The target is a protein from the Klebsiella/Raoultella group, annotated as an Rpn family recombination-promoting nuclease or putative transposase. The sequence used may be a single domain of it.

Target sequence: DDELRASHSDILYSLQTQAGEGYIYLLIEHQSSADRHMAFRLMRYAIAAMQRHLDKGHTQLPLVIPLLFYHGRVSPWPYPMCWLAGFADPDIARRIYGEDFPLINITSTP

The binder was an antibody Fv, numbered here sequentially along each chain. Its residues are marked VH or VL, and unmarked residues belong to the target.

Starting design: VH: EVQLQESGPSLVKPSQTLSLTCSVTGDSITFDFWSWIRKFPGNKLEYMGYILLGIITNYHPSLKSRISITRDTSKNQHYLQLSSVTTEDTATYYCANFLIPYWGEGTLVTVSA VL: DIVLTQSPATLSVTPGDSVSLSCRASQSVPSFFHWYQQKSHESPRLLIKYATTLDSGIPSRFSGSGSGTDFTLSINSVETEDFGMYFCQQSSIISSTFGGGTKLEIK

The two are predicted to dock like this:
Amino acid sequence: DDELRASHSDILYSLQTQAGEGYIYLLIEHQSSADRHMAFRLMRYAIAAMQRHLDKGHTQLPLVIPLLFYHGRVSPWPYPMCWLAGFADPDIARRIYGEDFPLINITSTP
Amino acid sequence: EVQLQESGPSLVKPSQTLSLTCSVTGDSITFDFWSWIRKFPGNKLEYMGYILLGIITNYHPSLKSRISITRDTSKNQHYLQLSSVTTEDTATYYCANFLIPYWGEGTLVTVSA
Amino acid sequence: DIVLTQSPATLSVTPGDSVSLSCRASQSVPSFFHWYQQKSHESPRLLIKYATTLDSGIPSRFSGSGSGTDFTLSINSVETEDFGMYFCQQSSIISSTFGGGTKLEIK
């Protein structure tokens, strides 16, 4: 979405910890309407950073901590910042995404 | 409102470890991103470091060999330890939130023999 | 390391004057920029958060402006309770630093 891209800037900080490399993803949102799915957008960016980390050859997913710094006109921020709260039924969403996805293995040997 | 309260000894001998506790009370909407700041005699302020989500720390380079910041989420407390103190560590110590800059009242710690 | 330089070191003014205090960063800082007041024998008091946002309970005669490397705290019509020290702070995720302070004192 070109209009939303023009209204923000982002910074990915790399952090070294005893457990390995992690990241803080800082999104600075300037003077745009509040995005009702901002938490999902932050998750999408965090997952992209995780994928980039794996592409470098790491075998474990890194922690990526998304932070929103909002410098717009809408105050207070009107939407939930937990991405699961954006679903029509958040309790069901927590069960779907917080538990094992089903595996239906149809590959078999005779 | 979030409230921050520092506690610990007001007098520490040189070469010992200074240990302080920050207790956080009130509205729990504040992100788990906690820091320590000190004010020296003569009113100079020094940012000491932070702990993020109880596991990620960042320390002022001049302190990193002596400082430890830790977090106990079950007690809603975080802690400062500063080892091998000298009289130059005499200061008022404050805890704060890194993102939303609420500060505690501060506690004066004097390092003397 | 980001150095914050506050100027002037001391401002001598008469109540009723309007003043501006400067804080200049050695490199561009993100939005985590704050101004504090410290009166004698008191803890620092947050005045302006995120460069421009007045903290709750702070009189409207205080305002903040600036971005990047140049930040300003303005006091319109200084009152007697405003005398004291003023500090700026920047916080990037990898470091945080304070300015050396500006003393606002009665002429």

The site was a largely hydrophobic surface of strands and neighbouring loops. Initially, VH L52 and VH L53 lay against I65, VL S31, VL F32 and VL Y50 met F69, and VL I93 and VL I94 covered Y13. All structures and effects on binding were predicted computationally, not measured. Each trial was compared with the parent, the best design up to that point.

Trial 1 combined VH I56->V, VL P30->I and VL S92->D, and predicted binding rose. VL D92 packed against Y13 and hydrogen bonded to it, where serine had made no stable contact. A carboxylate is a natural partner for a tyrosine hydroxyl. VH V56 kept T17 and added L15, VL I30 brushed I11, Y13 and L26, and VH I55 gained a backbone hydrogen bond with Q18. No single mutation could take the credit, and all three were carried forward.

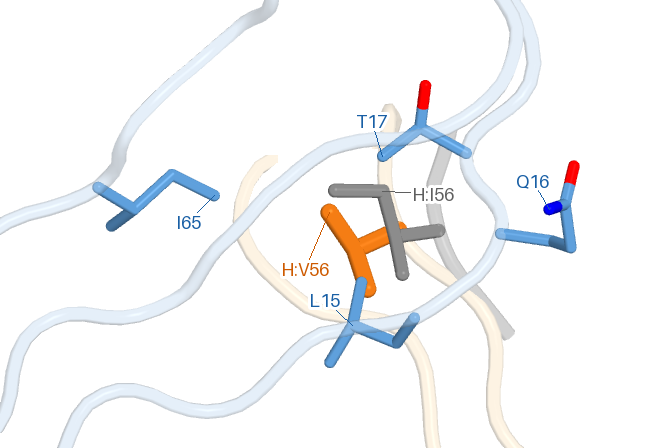
VH I56->V near target L15, Q16, T17 and I65, with the old side chain gray, the new one orange and target residues blue. Throughout, dashed lines are the polar contacts of just the one model drawn; some don't hold up in repeat predictions, and the text doesn't count them.

With VH L52->M, VH L53->I and VL F32->Y in trial 2, the modelled complex appeared far less stable than the parent. The leucines had covered I65, and VL F32 had rested on L26 and F69. The variant could not be placed reliably, so a cause can only be inferred: altered aliphatic shapes may have fitted poorly, or the added hydroxyl may have lacked a partner.

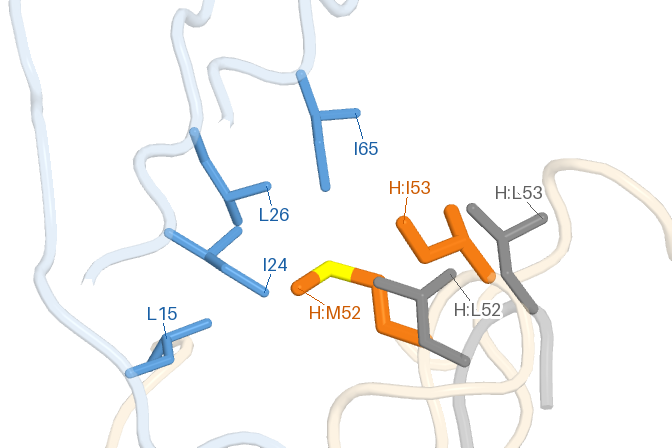
VH L52->M and VH L53->I with target L15, I24, L26 and I65.

In trial 3, VL F32->N and VL D92->S were predicted to be strongly detrimental, and no dependable pose emerged. A small amide could hardly replace a ring against L26 and F69, and the serine removed the aspartate that had bonded to Y13.

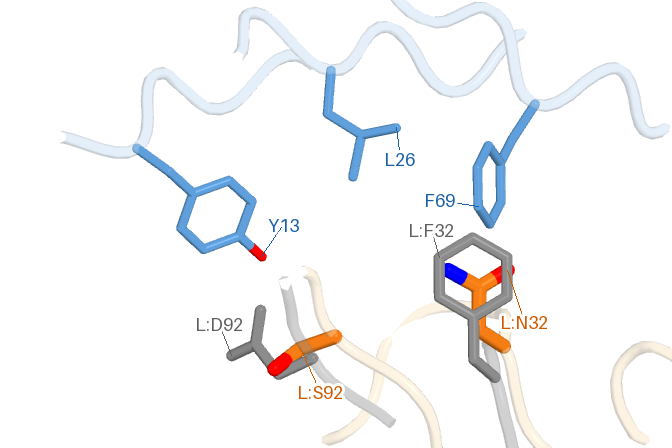
VL F32->N and VL D92->S with target Y13, L26 and F69.

Trial 4 paired VL D92->S with VL I93->E, which seemed to hurt predicted binding badly. The binder's position was again uncertain. Besides giving up the aspartate, this put a charge where VL I93 had packed on Y13 and I24, probably a costly place to shed water.

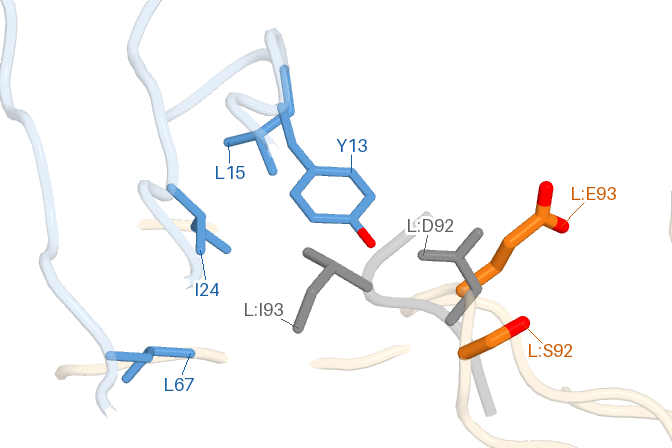
VL I93->E and VL D92->S laid onto the parent's pose, with target Y13, L15, I24 and L67.

For VH I55->M and VL Y50->R in trial 5, computed affinity declined steeply, with no trustworthy pose. VH I55 had packed on Q18 and I65 while bonding to the Q18 backbone, and VL Y50 had leaned on F69. A flexible methionine may have supported that bond less well, and arginine brought charge to a nonpolar contact.

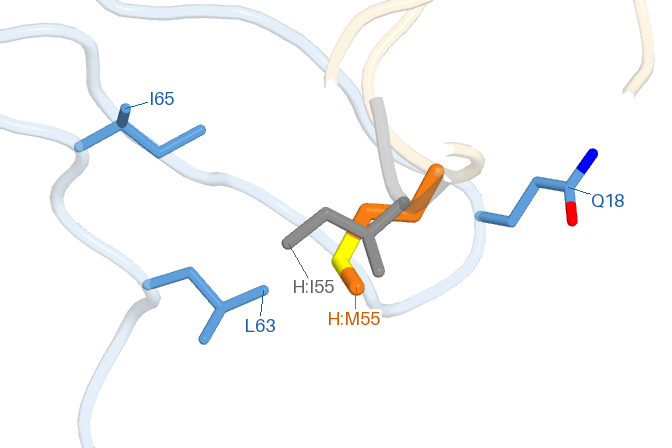
VH I55->M with target Q18, L63 and I65.

Trial 6 introduced VH Y50->T, VH L52->F and VL Y50->H, and predicted binding fell. In the parent, VH Y50 had grazed L15 and I24, VH L52 had packed on I24 and I65, and VL Y50 had met F69. Both tyrosines became smaller polar residues, but without a credible pose the loss could not be assigned.

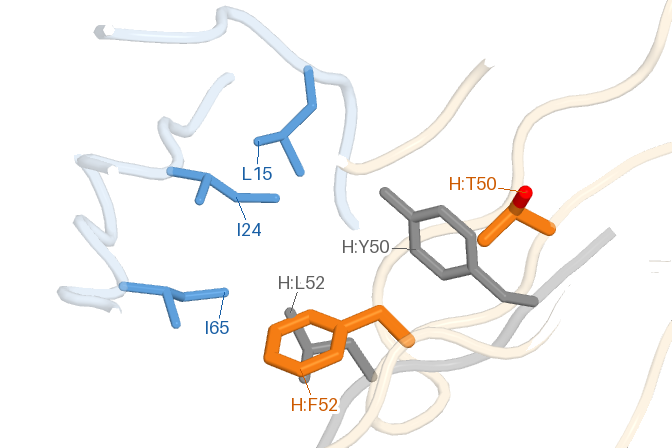
VH L52->F and VH Y50->T with target L15, I24 and I65.

Carrying VH Y50->K, VL D92->Y and VL I93->F, the modelled complex of trial 7 looked much less stable and its pose was unresolved. Two new rings may have crowded Y13, which aspartate and isoleucine had held, while lysine placed a charge near L15 and I24.

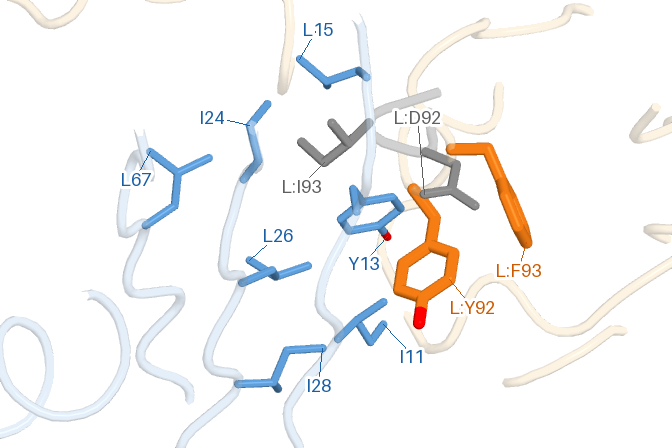
VL D92->Y and VL I93->F laid onto the parent's pose, with target residues including Y13, L15 and I24.

The mutations of trial 8, VH Y50->L, VH G54->D and VL S31->G, were predicted to be detrimental. VH D54 gained a hydrogen bond to Q18 through its backbone. However, VH L50 lost the tyrosine's light contacts, VL G31 no longer reached F69, and VL D92 lost its bond to Y13. The new bond apparently did not repay those losses.

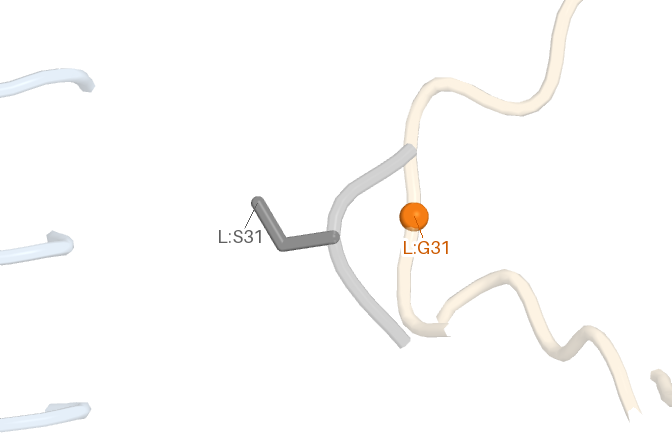
VL S31->G, with the parent laid onto the new pose and no target residue close enough to draw.

In trial 9, VH L52->F, VH I100->V and VL Y50->L seemed to help predicted binding. VH F52 kept the leucine's contacts with I24 and I65, using a broader nonpolar face. VH V100 packed on F69, where isoleucine had made no lasting contact, and VL L50 held F69 while adding H71. This became the parent. It also showed that VH F52, present in trial 6, could be accommodated in different company.

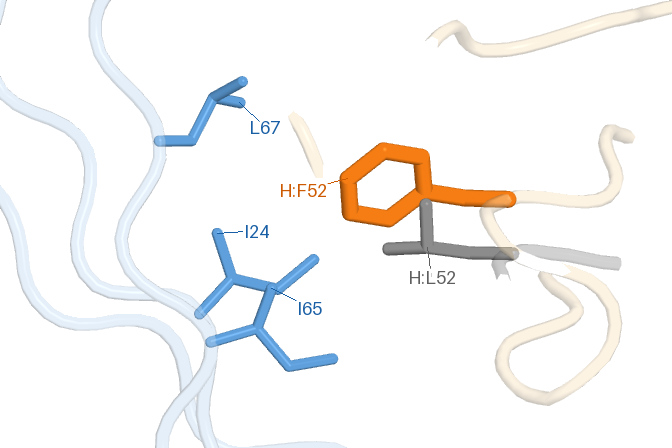
VH L52->F with target I24, I65 and L67.

Trial 10 made VH F52->V, VH G54->L and VL L50->F, and computed affinity dropped sharply. VH V52 lost I24 and only grazed I65, probably being too short. VH L54 found no stable contact, and VL F50 kept F69 but lost H71. The bond between VH I55 and Q18 disappeared, as did the packing of VH V100 on F69, although VL I94 gained L15.

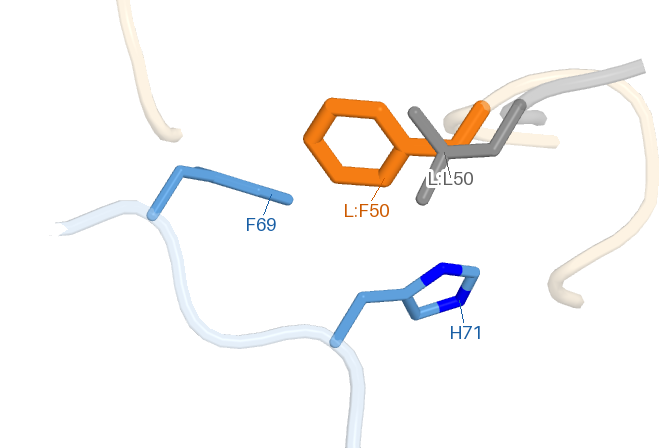
VL L50->F with target F69 and H71.

VH Y50->H, VL S31->T and VL D92->E greatly lowered predicted binding in trial 11. The residues replaced had made only light contacts, apart from VL D92 on Y13. No reliable pose was obtained, and the contacts did not explain so large a loss from fairly conservative changes.

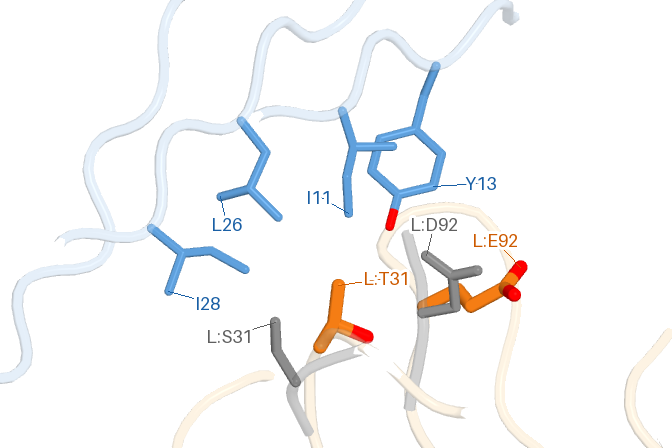
VL S31->T and VL D92->E with target I11, Y13, L26 and I28.

With VH Y50->K, VL F32->M and VL D92->A in trial 12, the modelled complex appeared far less stable. The pose shifted. VL M32 kept I28 and reached I11 but left L26 and F69, VL A92 could not bond to Y13, and VH K50 had no stable partner. VH I55 also released Q18, and VL I93 released Y13. New contacts, from VH L99 to L26 and from the VL S91 backbone to Y13, evidently did not compensate.

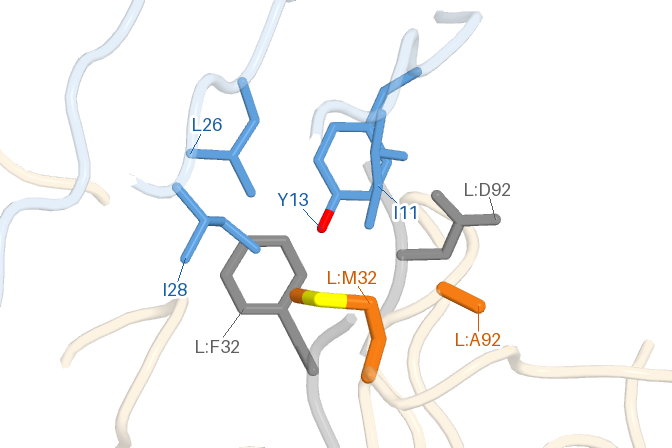
VL F32->M and VL D92->A, with the parent laid onto the new pose, beside target I11, Y13, L26 and I28.

In trial 13, VH V100->L, VL D92->Y and VL I93->F were predicted to be highly detrimental, leaving the pose undetermined. VH V100 had packed on F69, and leucine may have fitted less well. The two VL mutations were shared with trial 7, which strengthened the suspicion that paired rings did not suit Y13.

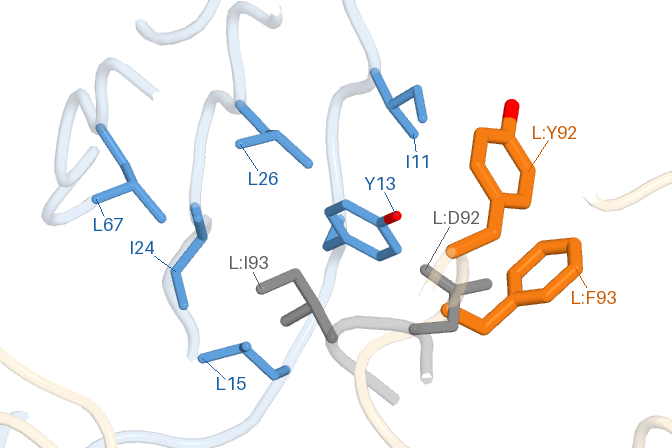
VL I93->F and VL D92->Y laid onto the parent's pose, with target residues including Y13, L15 and I24.

Trial 14 brought VL S31->I and VL I94->L, which seemed to help predicted binding. The serine had only skimmed I28, whereas VL I31 packed on both I28 and F69. VL L94 kept Y13 and added L15. Each plausibly buried more hydrophobic surface, and both were kept.

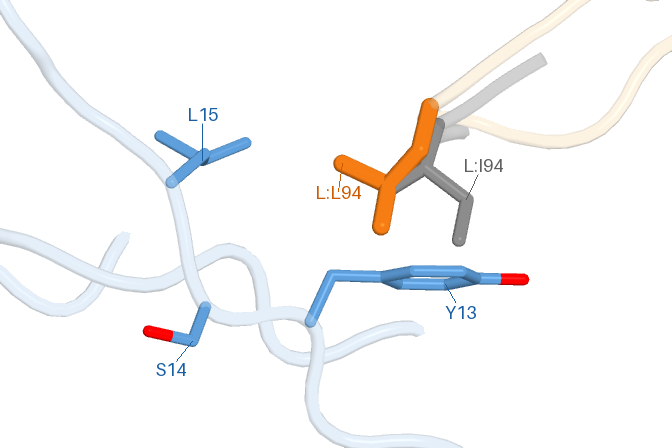
VL I94->L with target Y13, S14 and L15.

For VH F33->L and VL T53->S in trial 15, computed affinity improved, and both mutations passed into the parent. Yet both positions lost contact. VH F33 had packed on I24 and L67, while leucine only brushed L67, and VL S53 lacked the threonine's hydrogen bond to H71. Elsewhere, VH F52 gained L67, VH I55 gained I65 and VL F32 gained I28, so the smaller side chains may have let their neighbours settle closer.

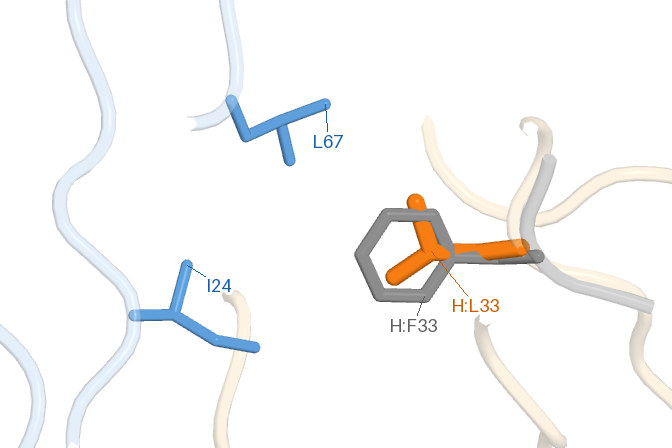
VH F33->L with target I24 and L67.

Trial 16 tested VL I31->V and VL D92->E, and predicted binding fell. VL V31, one carbon smaller, lost F69 and only grazed I28. VL E92 still hydrogen bonded to Y13 but no longer packed against it. This suggested that the bond alone was not enough and that side-chain length mattered.

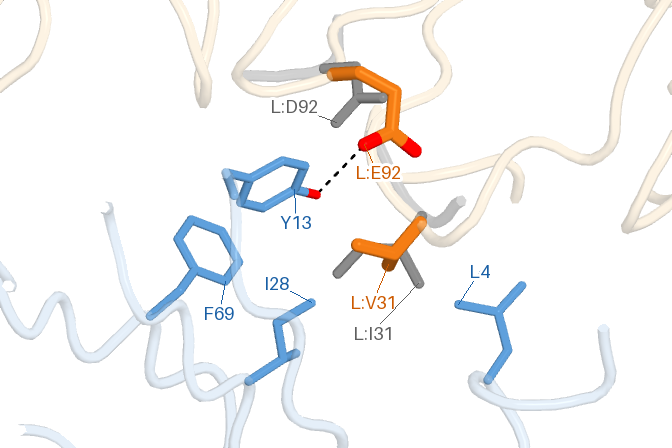
VL I31->V and VL D92->E with target L4, Y13, I28 and F69.

The best design overall came from trial 15 and accumulated the mutations of trials 1, 9, 14 and 15. It was predicted to bind far better than the start, with a confidently modelled interface.

Final design: VH: EVQLQESGPSLVKPSQTLSLTCSVTGDSITFDLWSWIRKFPGNKLEYMGYIFLGIVTNYHPSLKSRISITRDTSKNQHYLQLSSVTTEDTATYYCANFLVPYWGEGTLVTVSA VL: DIVLTQSPATLSVTPGDSVSLSCRASQSVIIFFHWYQQKSHESPRLLIKLATSLDSGIPSRFSGSGSGTDFTLSINSVETEDFGMYFCQQSDILSSTFGGGTKLEIK

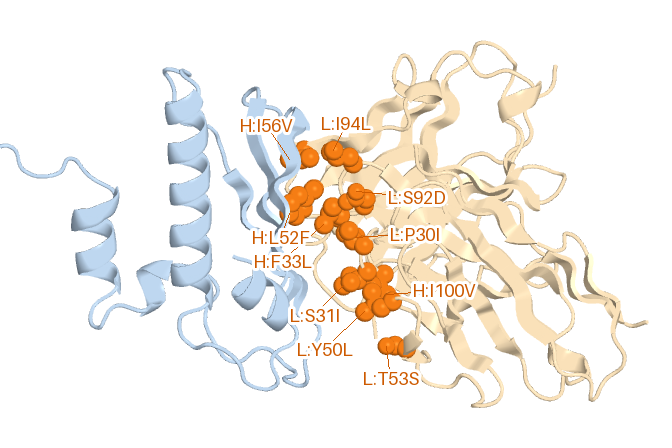
The final complex, with the target pale blue, the binder pale orange and side chains that differ from the start as orange spheres.

Mutations always came in groups, so the preferences at single positions remain inferences. The predictions favored broad hydrophobic coverage of the strands. VH F52 supplied a ring over I24, I65 and L67, supported by aliphatic VH L53 and VH I55 on I65, while VH V56 covered L15 and T17. F69 was surrounded by aromatic VL F32 and aliphatic VL I31, VL L50 and VH V100, and VL I30 met I11. At Y13, the favored arrangement was the short carboxylate of VL D92 alongside nonpolar VL I93 and VL L94. The other polar anchor was the backbone bond between VH I55 and Q18.

The predictions disfavored variants that put charge into the nonpolar contacts, set paired rings at VL 92 and 93, or placed valine at VH 52 or VL 31. Every variant that replaced VL F32, VL D92 or VH Y50 also fared worse, even though VH Y50 touched the target only lightly.